# Shaping an antibody Fv against a BadM/Rrf2 family regulator

The target was a BadM/Rrf2 family transcriptional regulator from Actinomycetes, or possibly one domain of it. The site was mostly helical, with adjoining loops, and mixed amide and charged side chains with patches of proline, alanine and leucine.

Target sequence: MHITARTDYALRAVLALAAADPATVTASALAAGEGMPLSFLKTILGELRGADLIVTQRGPERGYRLTRPATDISVGEVIRTVDGSLTDIRGEPAANASYEGTATHLRQVWMAADTAVQNIVDQVTLADVVTGNLPPHVRDLTG

Starting Fv: VH: QVQLQESGAEVMKPGASVKISCKATGYDFTKYTMEWMKQRPGGGLEYIGEIYPFFGKGYYNEKFKGKATFTADTSSNTAYMQLSSLTSEDSAVYYCARGKRLLDYWGQGTTLTVSS VL: DIELTQSPATLSVTPGDSVSLSCRASQSVLEGLHWYQQKSHEPPRLLIKYADRLESGIPSRFSGSGSGTDFTLSINSVETEDFGMYFCGQGLSDLITFGGGTKLEIK

The predicted pose of the binder on its target:
């Protein structure tokens, strides 16, 4: 499993928005607060907005905010929005991997690993991360 | 299309055990936790605990540790709750419901009567 | 544990009245407070999710408001089918907890 810079910054951005809600946060404030390049962050914000995870707000409260409650948005949803899969095989999702010969069953191994990762990240909301109230089964895996 | 179908009403004697089932249809059973609730006559809802079918592990409200045991069968998309050492205090309606943060679908309820 | 305190315990009203039900959390649940309706001999039914979002199929006379610790369910012009129990619930913490319920009954 590999967390790209794009995925890492996307998660940090939406967590900052979750922590600020109902207040908005500007792209400049997010970039400064999280120590990320503004132009790269704006690209990520464009993807998140295109997927309807965040919305822009105009006027005196200009900036970004989440479209749904932080308790309704999973870490897994954010990952899929920006990267699709954490278990890419040479640039492809595990489900699309093709193997022959002695490796013929390796796709099923990668699909099982991907399923396990998705069952972890889809059960953790942005609110869980912001509050530190991680689910018991997640804590069990790290305890 | 999401449906949770519980097993039928039970009449049990004190000291017995009972196993209540909750069959899930219309969604991927392994992608959601299954939550269990107790409602005694007079109306209050009490959380018993949950099972995550993908990992097969139950997590319990401390009040129900030793009383309730959760299992799940991913081949039949069915969650189970066993209640042991029944007393009259266990007489209640028991619900399964889907979702850890939001209980969006509920079973129809299983009435348990414990009487001598 | 996050305690939810509902008030009042009972509301006696005539059809056509407008009412408000209160739920207070012992600590912030953000917007993660949900309202459930339970009619006689039925399971609870999700009514309002995330404090103020109406569940699909629920009449528009129901509305919710609040965030953090103080939440309100409002019913504009109560109808005879609305009588029953109303519970608030939260799942932000390890333990799902419910309020004690408000019984809405005919005067």
């Amino acid at each position: 499993m590999h967390i790209t810079a794009r995925t890492d910054y996307a998660l940090r951005a939406v967590l900052a928005l979750a922590a600020a809600d109902p207040a908005t946060v500007t792209a400049s404030a997010l970039a400064a607060g999280e120590g990320m390049p503004l132009s790269f962050l704006k690209t990520i914000l464009g993807e998140l907005r295109g997927a309807d995870l965040i919305v822009t707000q105009r006027g005196p409260e200009r900036g970004y905010r989440l479209t749904r409650p932080a308790t309704d948005i999973s870490v897994g949803e954010v990952i899929r929005t920006v990267d699709g899969s954490l278990t890419d095989i040479r640039g492809e999702p595990a489900a699309n991997a093709s193997y022959e010969g002695t490796a013929t069953h390796l796709r099923q191994v990668w699909m099982a690993a991907d399923t396990a990762v998705q069952n972890i990240v889809d059960q953790v909301t942005l609110a869980d991360v912001v509050t530190g109230n991680l689910p018991p089964h997640v804590r069990d895996l790290t305890g | 299309q999401v449906q949770l179908q519980e097993s039928g009403a039970e009449v049990m004697k004190p000291g017995a055990s009972v196993k209540i089932s909750c069959k899930a249809t219309g969604y991927d059973f392994t992608k959601y936790t299954m939550e269990w609730m107790k409602q005694r006559p007079g109306g209050g809802l009490e959380y018993i605990g949950e099972i995550y079918p993908f990992f097969g592990k139950g997590y319990y409200n401390e009040k129900f540790k030793g009383k309730a045991t959760f299992t799940a069968d991913t081949s039949s998309n069915t969650a189970y709750m066993q209640l042991s050492s029944l007393t009259s205090e266990d007489s209640a309606v028991y619900y399964c419901a889907r979702g850890k943060r939001l209980l969006d679908y509920w079973g129809q309820g299983t009435t348990l009567t414990v009487s001598s | 544990d996050i305690e939810l305190t509902q008030s009042p315990a009972t509301l006696s009203v005539t059809p056509g009245d407008s009412v408000s039900l209160s739920c207070r959390a012992s600590q912030s649940v953000l917007e993660g407070l949900h309202w459930y309706q339970q009619k006689s001999h039925e399971p609870p039914r999700l009514l309002i999710k995330y404090a103020d979002r109406l569940e699909s199929g629920i009449p528009s006379r129901f509305s919710g408001s609040g965030s953090g610790t103080d939440f309100t369910l409002s019913i504009n012009s109560v109808e005879t089918e609305d009588f029953g129990m109303y519970f608030c619930g939260q799942g932000l913490s390890d333990l799902i907890t419910f309020g004690g319920g408000t019984k809405l009954e005919i005067k």

Nothing here was measured: the structures were computed, and every verdict on binding was inferred from them. Numbering runs sequentially along each chain, with no antibody scheme applied. Each mutant was made from, and compared with, the best design so far, called the parent.

## The helical face and its flanking loop

The first mutant was heavy-chain F55L+K100E with light-chain E31G. Heavy-chain F55 had rested on target H137 and heavy-chain K100 had grazed P136, while the light-chain glutamate had touched target P69 and hydrogen-bonded to the backbone of A70 and T71. It was expected to be a much weaker binder. No reliable pose emerged to show why.

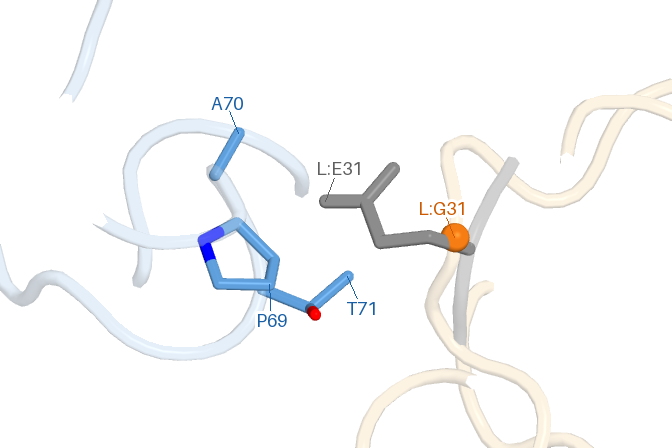
Light-chain E31G is shown with the old side chain in gray, the new residue in orange and target P69, A70 and T71 in blue. Here and below, any dashes link polar atoms that lie close in one sampled model; the text counts only contacts that most of the models share.

Next came heavy-chain Y52K+R101K with light-chain E31T. The tyrosine had packed against target N119, Q123 and H137 and hydrogen-bonded to N119, the arginine had touched T125 and paired with D128, and the glutamate had held P69 through T71. These changes were predicted to weaken binding greatly. The complex could not be modelled confidently, though losing the aromatic ring was a plausible cost.

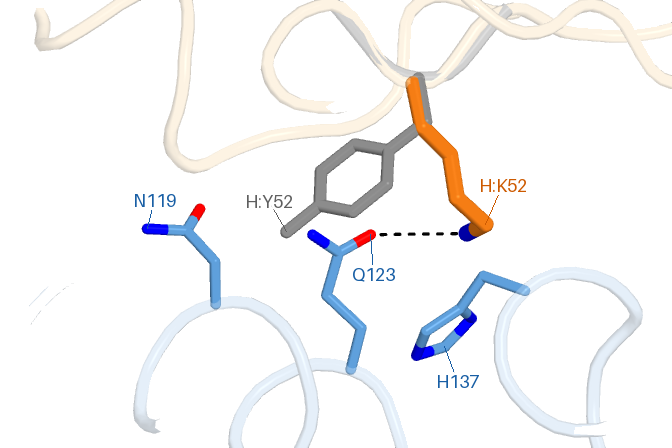
Heavy-chain Y52K appears beside target N119, Q123 and H137.

Heavy-chain T33R+F54W was then combined with light-chain E31K, replacing the same glutamate. The threonine had scarcely reached target Q123, and the phenylalanine had covered T115, A116 and N119. This mutant was expected to be a stronger binder and became the parent. The arginine hydrogen-bonded to target Q123, the tryptophan lay on A116 and N119, and the lysine kept only the P69 contact. Heavy-chain K31 also gained a hydrogen bond to target N119. A better grip on these two amides may have helped, but no change was isolated.

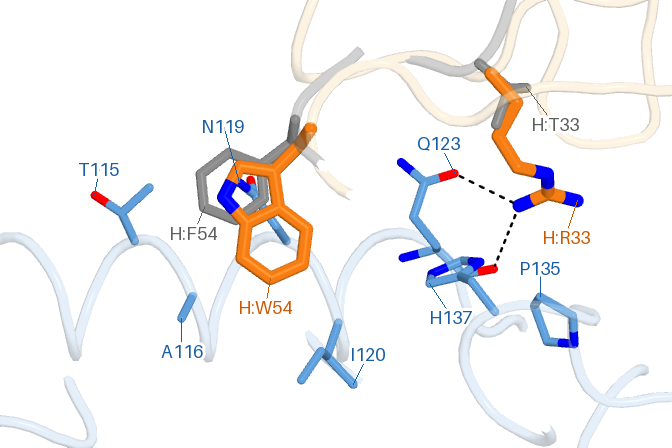
Heavy-chain T33R+F54W is drawn with target residues including A116, N119 and Q123.

Heavy-chain K31S+K100R came with light-chain G32A. Heavy-chain K31 had hydrogen-bonded to target N119 and, through its backbone, Q123; the other lysine had leaned on Q123, and the glycine had brushed T71. The combination was expected to reduce affinity. The arginine bonded to the target D122 backbone and the alanine packed against T71, but the serine lost the N119 bond, perhaps outweighing both gains.

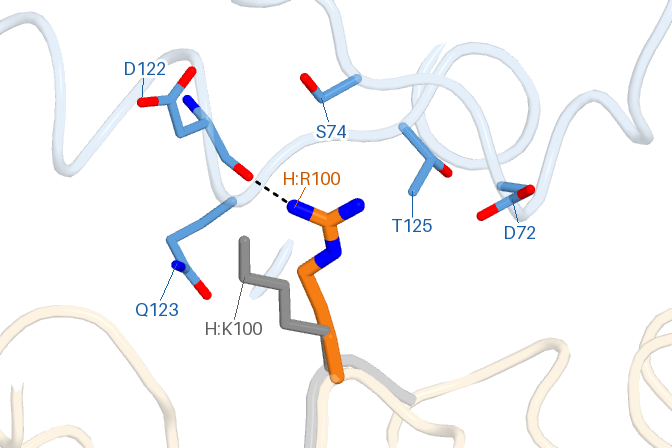
Heavy-chain K100R is shown near target D122, Q123 and T125.

## Around target P136 and H137

Light-chain S93T+D94L replaced a serine at the fringe of target N133 and an aspartate that had touched P136 and formed a salt bridge with R139. It was predicted to weaken binding. The threonine added little, and the leucine spread over target L134, P135 and P136, packing that apparently did not repay the lost charge pair.

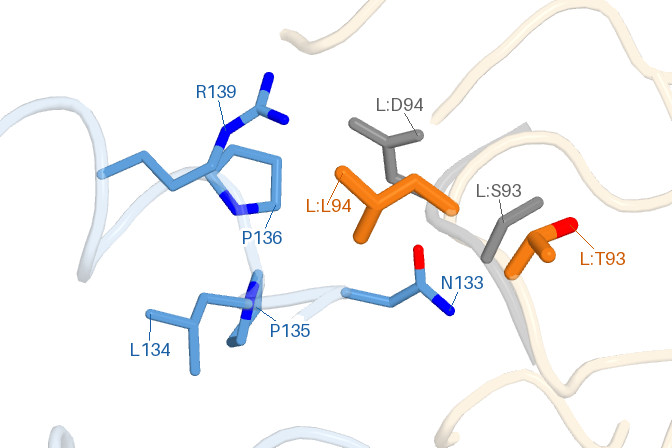
Light-chain S93T+D94L appears with target N133 through P136 and R139.

Heavy-chain F55N+Y59W was tried with light-chain G32H. The phenylalanine had covered target H137 and L141, the tyrosine had lain along P136, H137 and D140 with a hydrogen bond to D140, and the glycine had skimmed T71. The mutant was expected to be a far weaker binder. Without a dependable pose, lost packing could not be told from crowding.

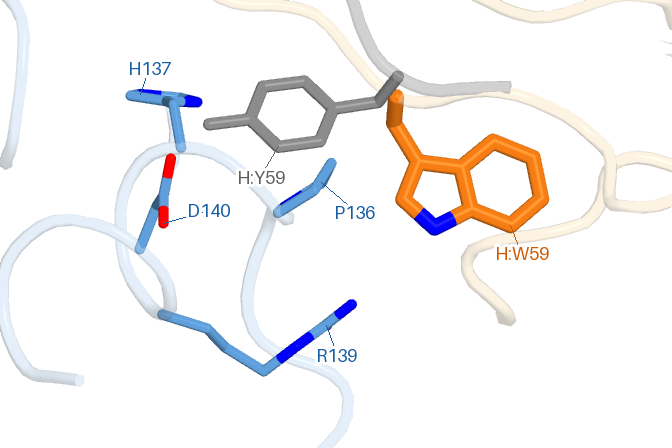
Heavy-chain Y59W is laid onto the parent's pose beside target P136, H137, R139 and D140.

Heavy-chain Y59R with light-chain Y50S replaced that same tyrosine and another, which had packed against target P69, T71 and D72 and hydrogen-bonded to D72. The pair was expected to reduce affinity sharply. No convincing complex resulted. Each tyrosine had combined ring packing with a bond to an aspartate, which may have been hard to replace.

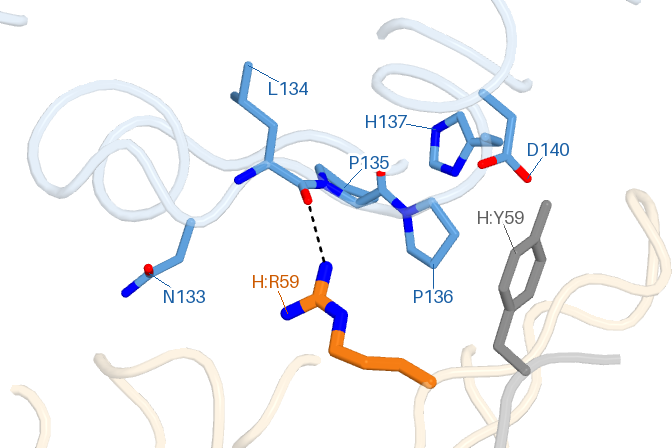
Heavy-chain Y59R is drawn with target residues including P136, H137 and D140.

Heavy-chain Y52F removed only the hydroxyl from a residue that had covered target N119, Q123 and H137 and hydrogen-bonded to the N119 backbone. This change was predicted to strengthen binding and was carried forward. The ring kept its packing without the bond, suggesting that the hydroxyl had cost more to strip of water than it returned.

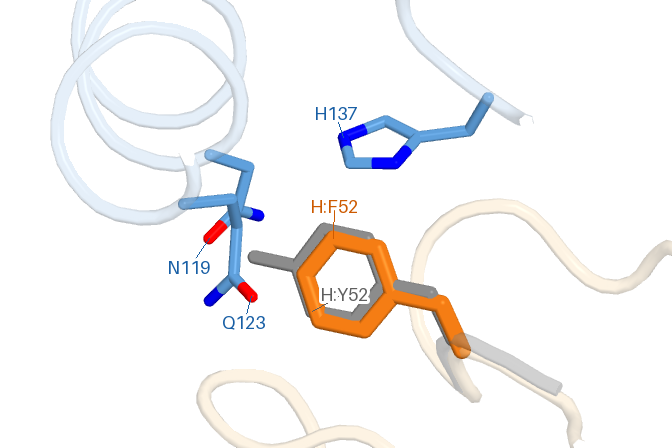
Heavy-chain Y52F is shown against target N119, Q123 and H137.

In heavy-chain F52W+F55W+R101P, the first ring had contacted target N119, Q123 and H137, and the second H137, D140 and L141. The arginine had paired with target D128 and bonded to the N133 backbone. A much weaker binder was expected. Both tryptophans retained most of the packing, but the proline merely grazed target T71. Losing the arginine's polar contacts seemed the likeliest cause, although ring bulk or loop strain could have contributed.

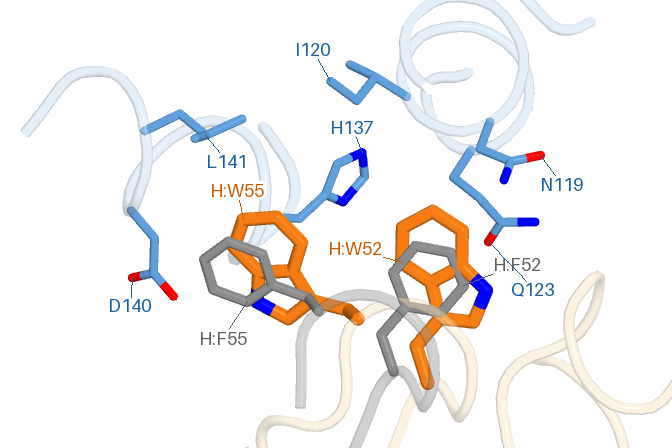
Heavy-chain F52W+F55W appears among target residues including N119, Q123, H137 and L141.

Heavy-chain E50Y with light-chain G32H altered residues that had only just reached target P136 and T71, respectively. These changes were predicted to weaken binding severely. The Fv could not be placed with confidence; possibly there was too little room for one or both rings.

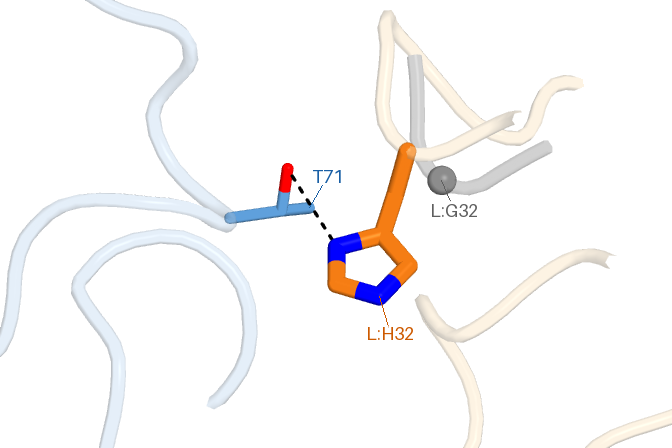
Light-chain G32H is shown next to target T71.

Heavy-chain K31H+R33S+Y59H changed a lysine hydrogen-bonded to target Q118, N119 and Q123, an arginine bonded to Q123, and the tyrosine on P136, H137 and D140. It was expected to reduce affinity greatly. No trustworthy pose was found, but the shorter side chains may have fallen short of their partners.

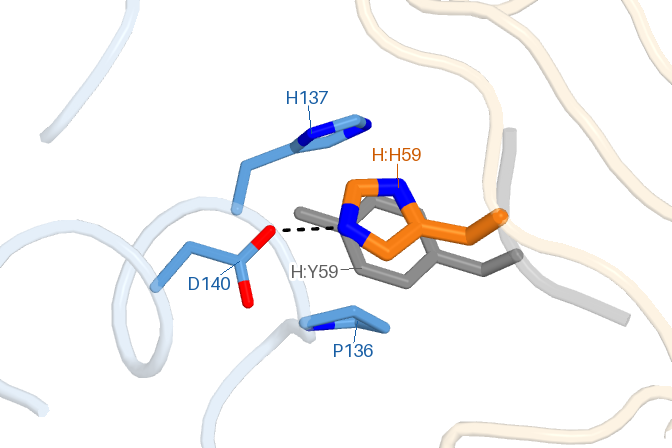
Heavy-chain Y59H is drawn beside target P136, H137 and D140.

## The light-chain rim near target N133

Light-chain L92F enlarged a residue in glancing contact with target T71, D128 and N133. The mutant was expected to be a weaker binder. The ring settled against target T131, a contact that did not explain the loss.

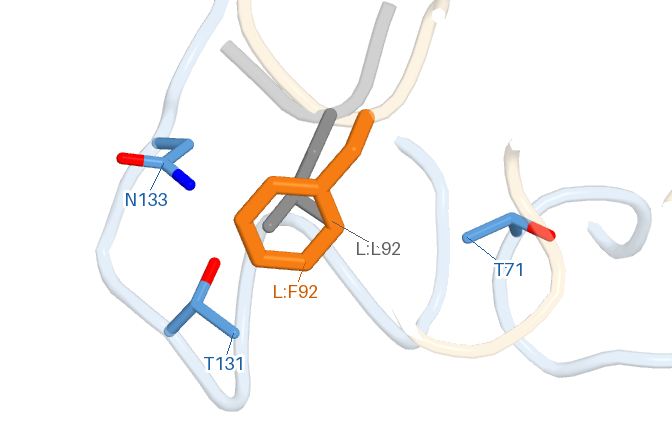
Light-chain L92F appears with target T71, T131 and N133.

Light-chain S93N replaced the serine that had brushed target N133. Predicted affinity was essentially unchanged, and the parent stayed. The asparagine packed against target N133, apparently to little benefit.

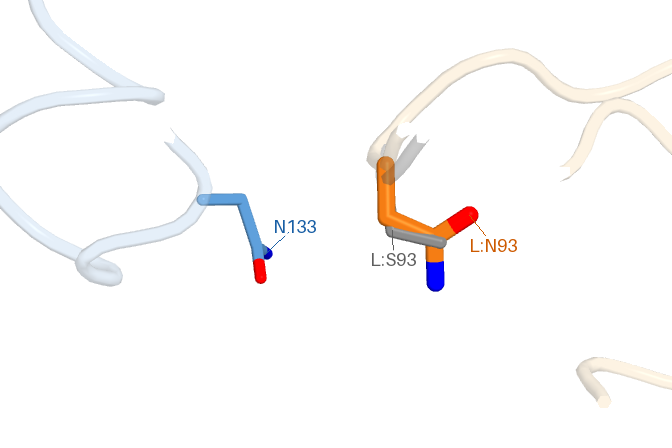
Light-chain S93N is shown alongside target N133.

## The patches at target D72 and N119

Heavy-chain K31R was paired with light-chain Y50H. The lysine had bonded to target Q118, N119 and Q123, while the tyrosine had covered P69, T71 and D72 and bonded to D72. The pair was expected to enhance affinity, and this mutant became the parent. The arginine traded the target Q118 bond for packing on T115, and the histidine left P69 but hydrogen-bonded to both T71 and D72. The heavy-chain T30 backbone also gained a bond to target N119. Either patch could have supplied the improvement.

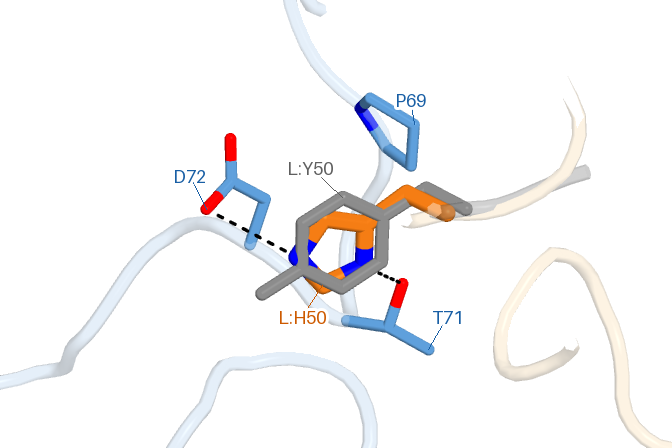
Light-chain Y50H is drawn with target P69, T71 and D72.

Heavy-chain W54F with light-chain H50Y restored starting residues in place of the tryptophan on target A116 and N119 and the histidine on T71 and D72. This was predicted to weaken binding markedly. The phenylalanine kept the packing and added target T115, whereas the tyrosine bonded only to D72. The missing T71 bond may have mattered, as may the smaller heavy-chain ring.

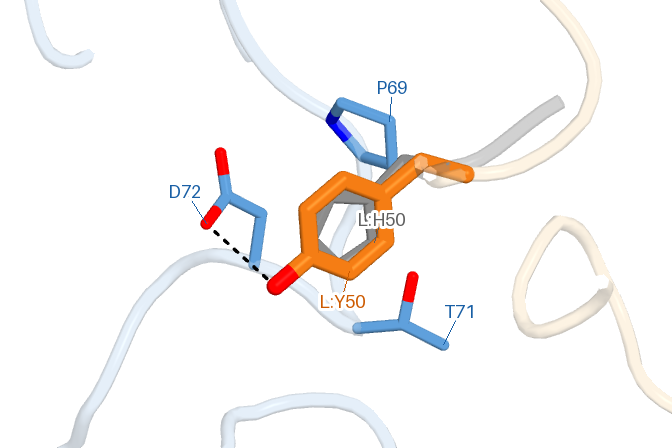
Light-chain H50Y appears beside target P69, T71 and D72.

Heavy-chain R33T+F52L also came with light-chain H50Y. The arginine had bonded to target Q123, the phenylalanine had spanned N119, Q123 and H137, and the histidine had bonded to T71 and D72. The mutant was expected to be a far weaker binder. The threonine hardly reached target Q123, the leucine touched only H137, and the tyrosine regained P69 but lacked the T71 bond. Heavy-chain T30 and R31 lost their bonds to target N119, suggesting a general loosening along that helix.

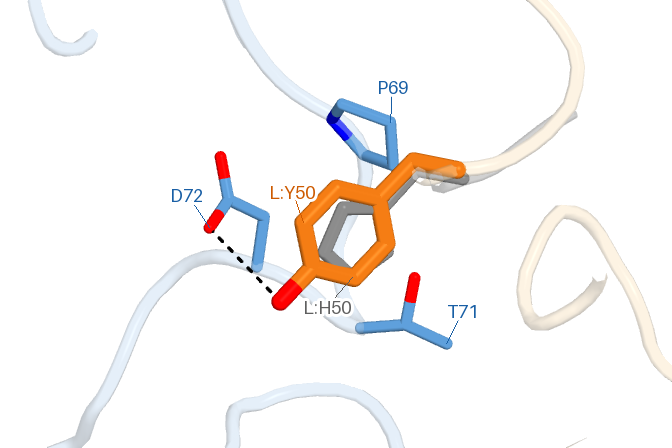
Light-chain H50Y is shown in this mutant with target P69, T71 and D72.

## The whole interface

The best design carried heavy-chain K31R+T33R+Y52F+F54W and light-chain E31K+Y50H. It was expected to be a much stronger binder than the starting Fv, and its interface was modelled with confidence.

Final Fv: VH: QVQLQESGAEVMKPGASVKISCKATGYDFTRYRMEWMKQRPGGGLEYIGEIFPWFGKGYYNEKFKGKATFTADTSSNTAYMQLSSLTSEDSAVYYCARGKRLLDYWGQGTTLTVSS VL: DIELTQSPATLSVTPGDSVSLSCRASQSVLKGLHWYQQKSHEPPRLLIKHADRLESGIPSRFSGSGSGTDFTLSINSVETEDFGMYFCGQGLSDLITFGGGTKLEIK

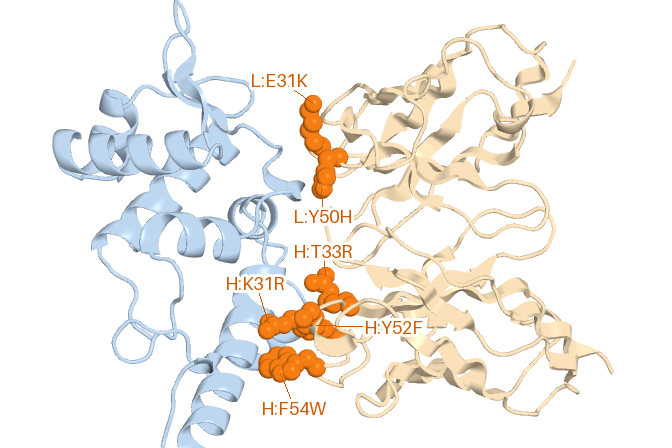
The final complex shows the target in pale blue and the binder in pale orange, with side chains that differ from the start as orange spheres.

The predictions favored an aromatic core in the heavy chain: F52, without a hydroxyl, across target N119, Q123 and H137, supported by heavy-chain W54 on target A116 and N119, and heavy-chain F55 and Y59 around target H137 and D140. Beside that core they favored hydrogen-bonding side chains, with heavy-chain R31 and R33 reaching target N119 and Q123, and light-chain H50 engaging target T71 and D72. Opposite charges completed the interface, pairing heavy-chain K57 with target D140, heavy-chain R101 with target D128, and light-chain D94 with target R139.

They disfavored swapping core rings for non-aromatic residues, shortening the side chains that reached the amides, giving up salt bridges, and adding rings at heavy-chain position 50 or light-chain positions 32 and 92. Of these preferences, only those for heavy-chain F52 over tyrosine and light-chain L92 over phenylalanine rested on single changes; the rest were inferred from combined changes and modelled contacts.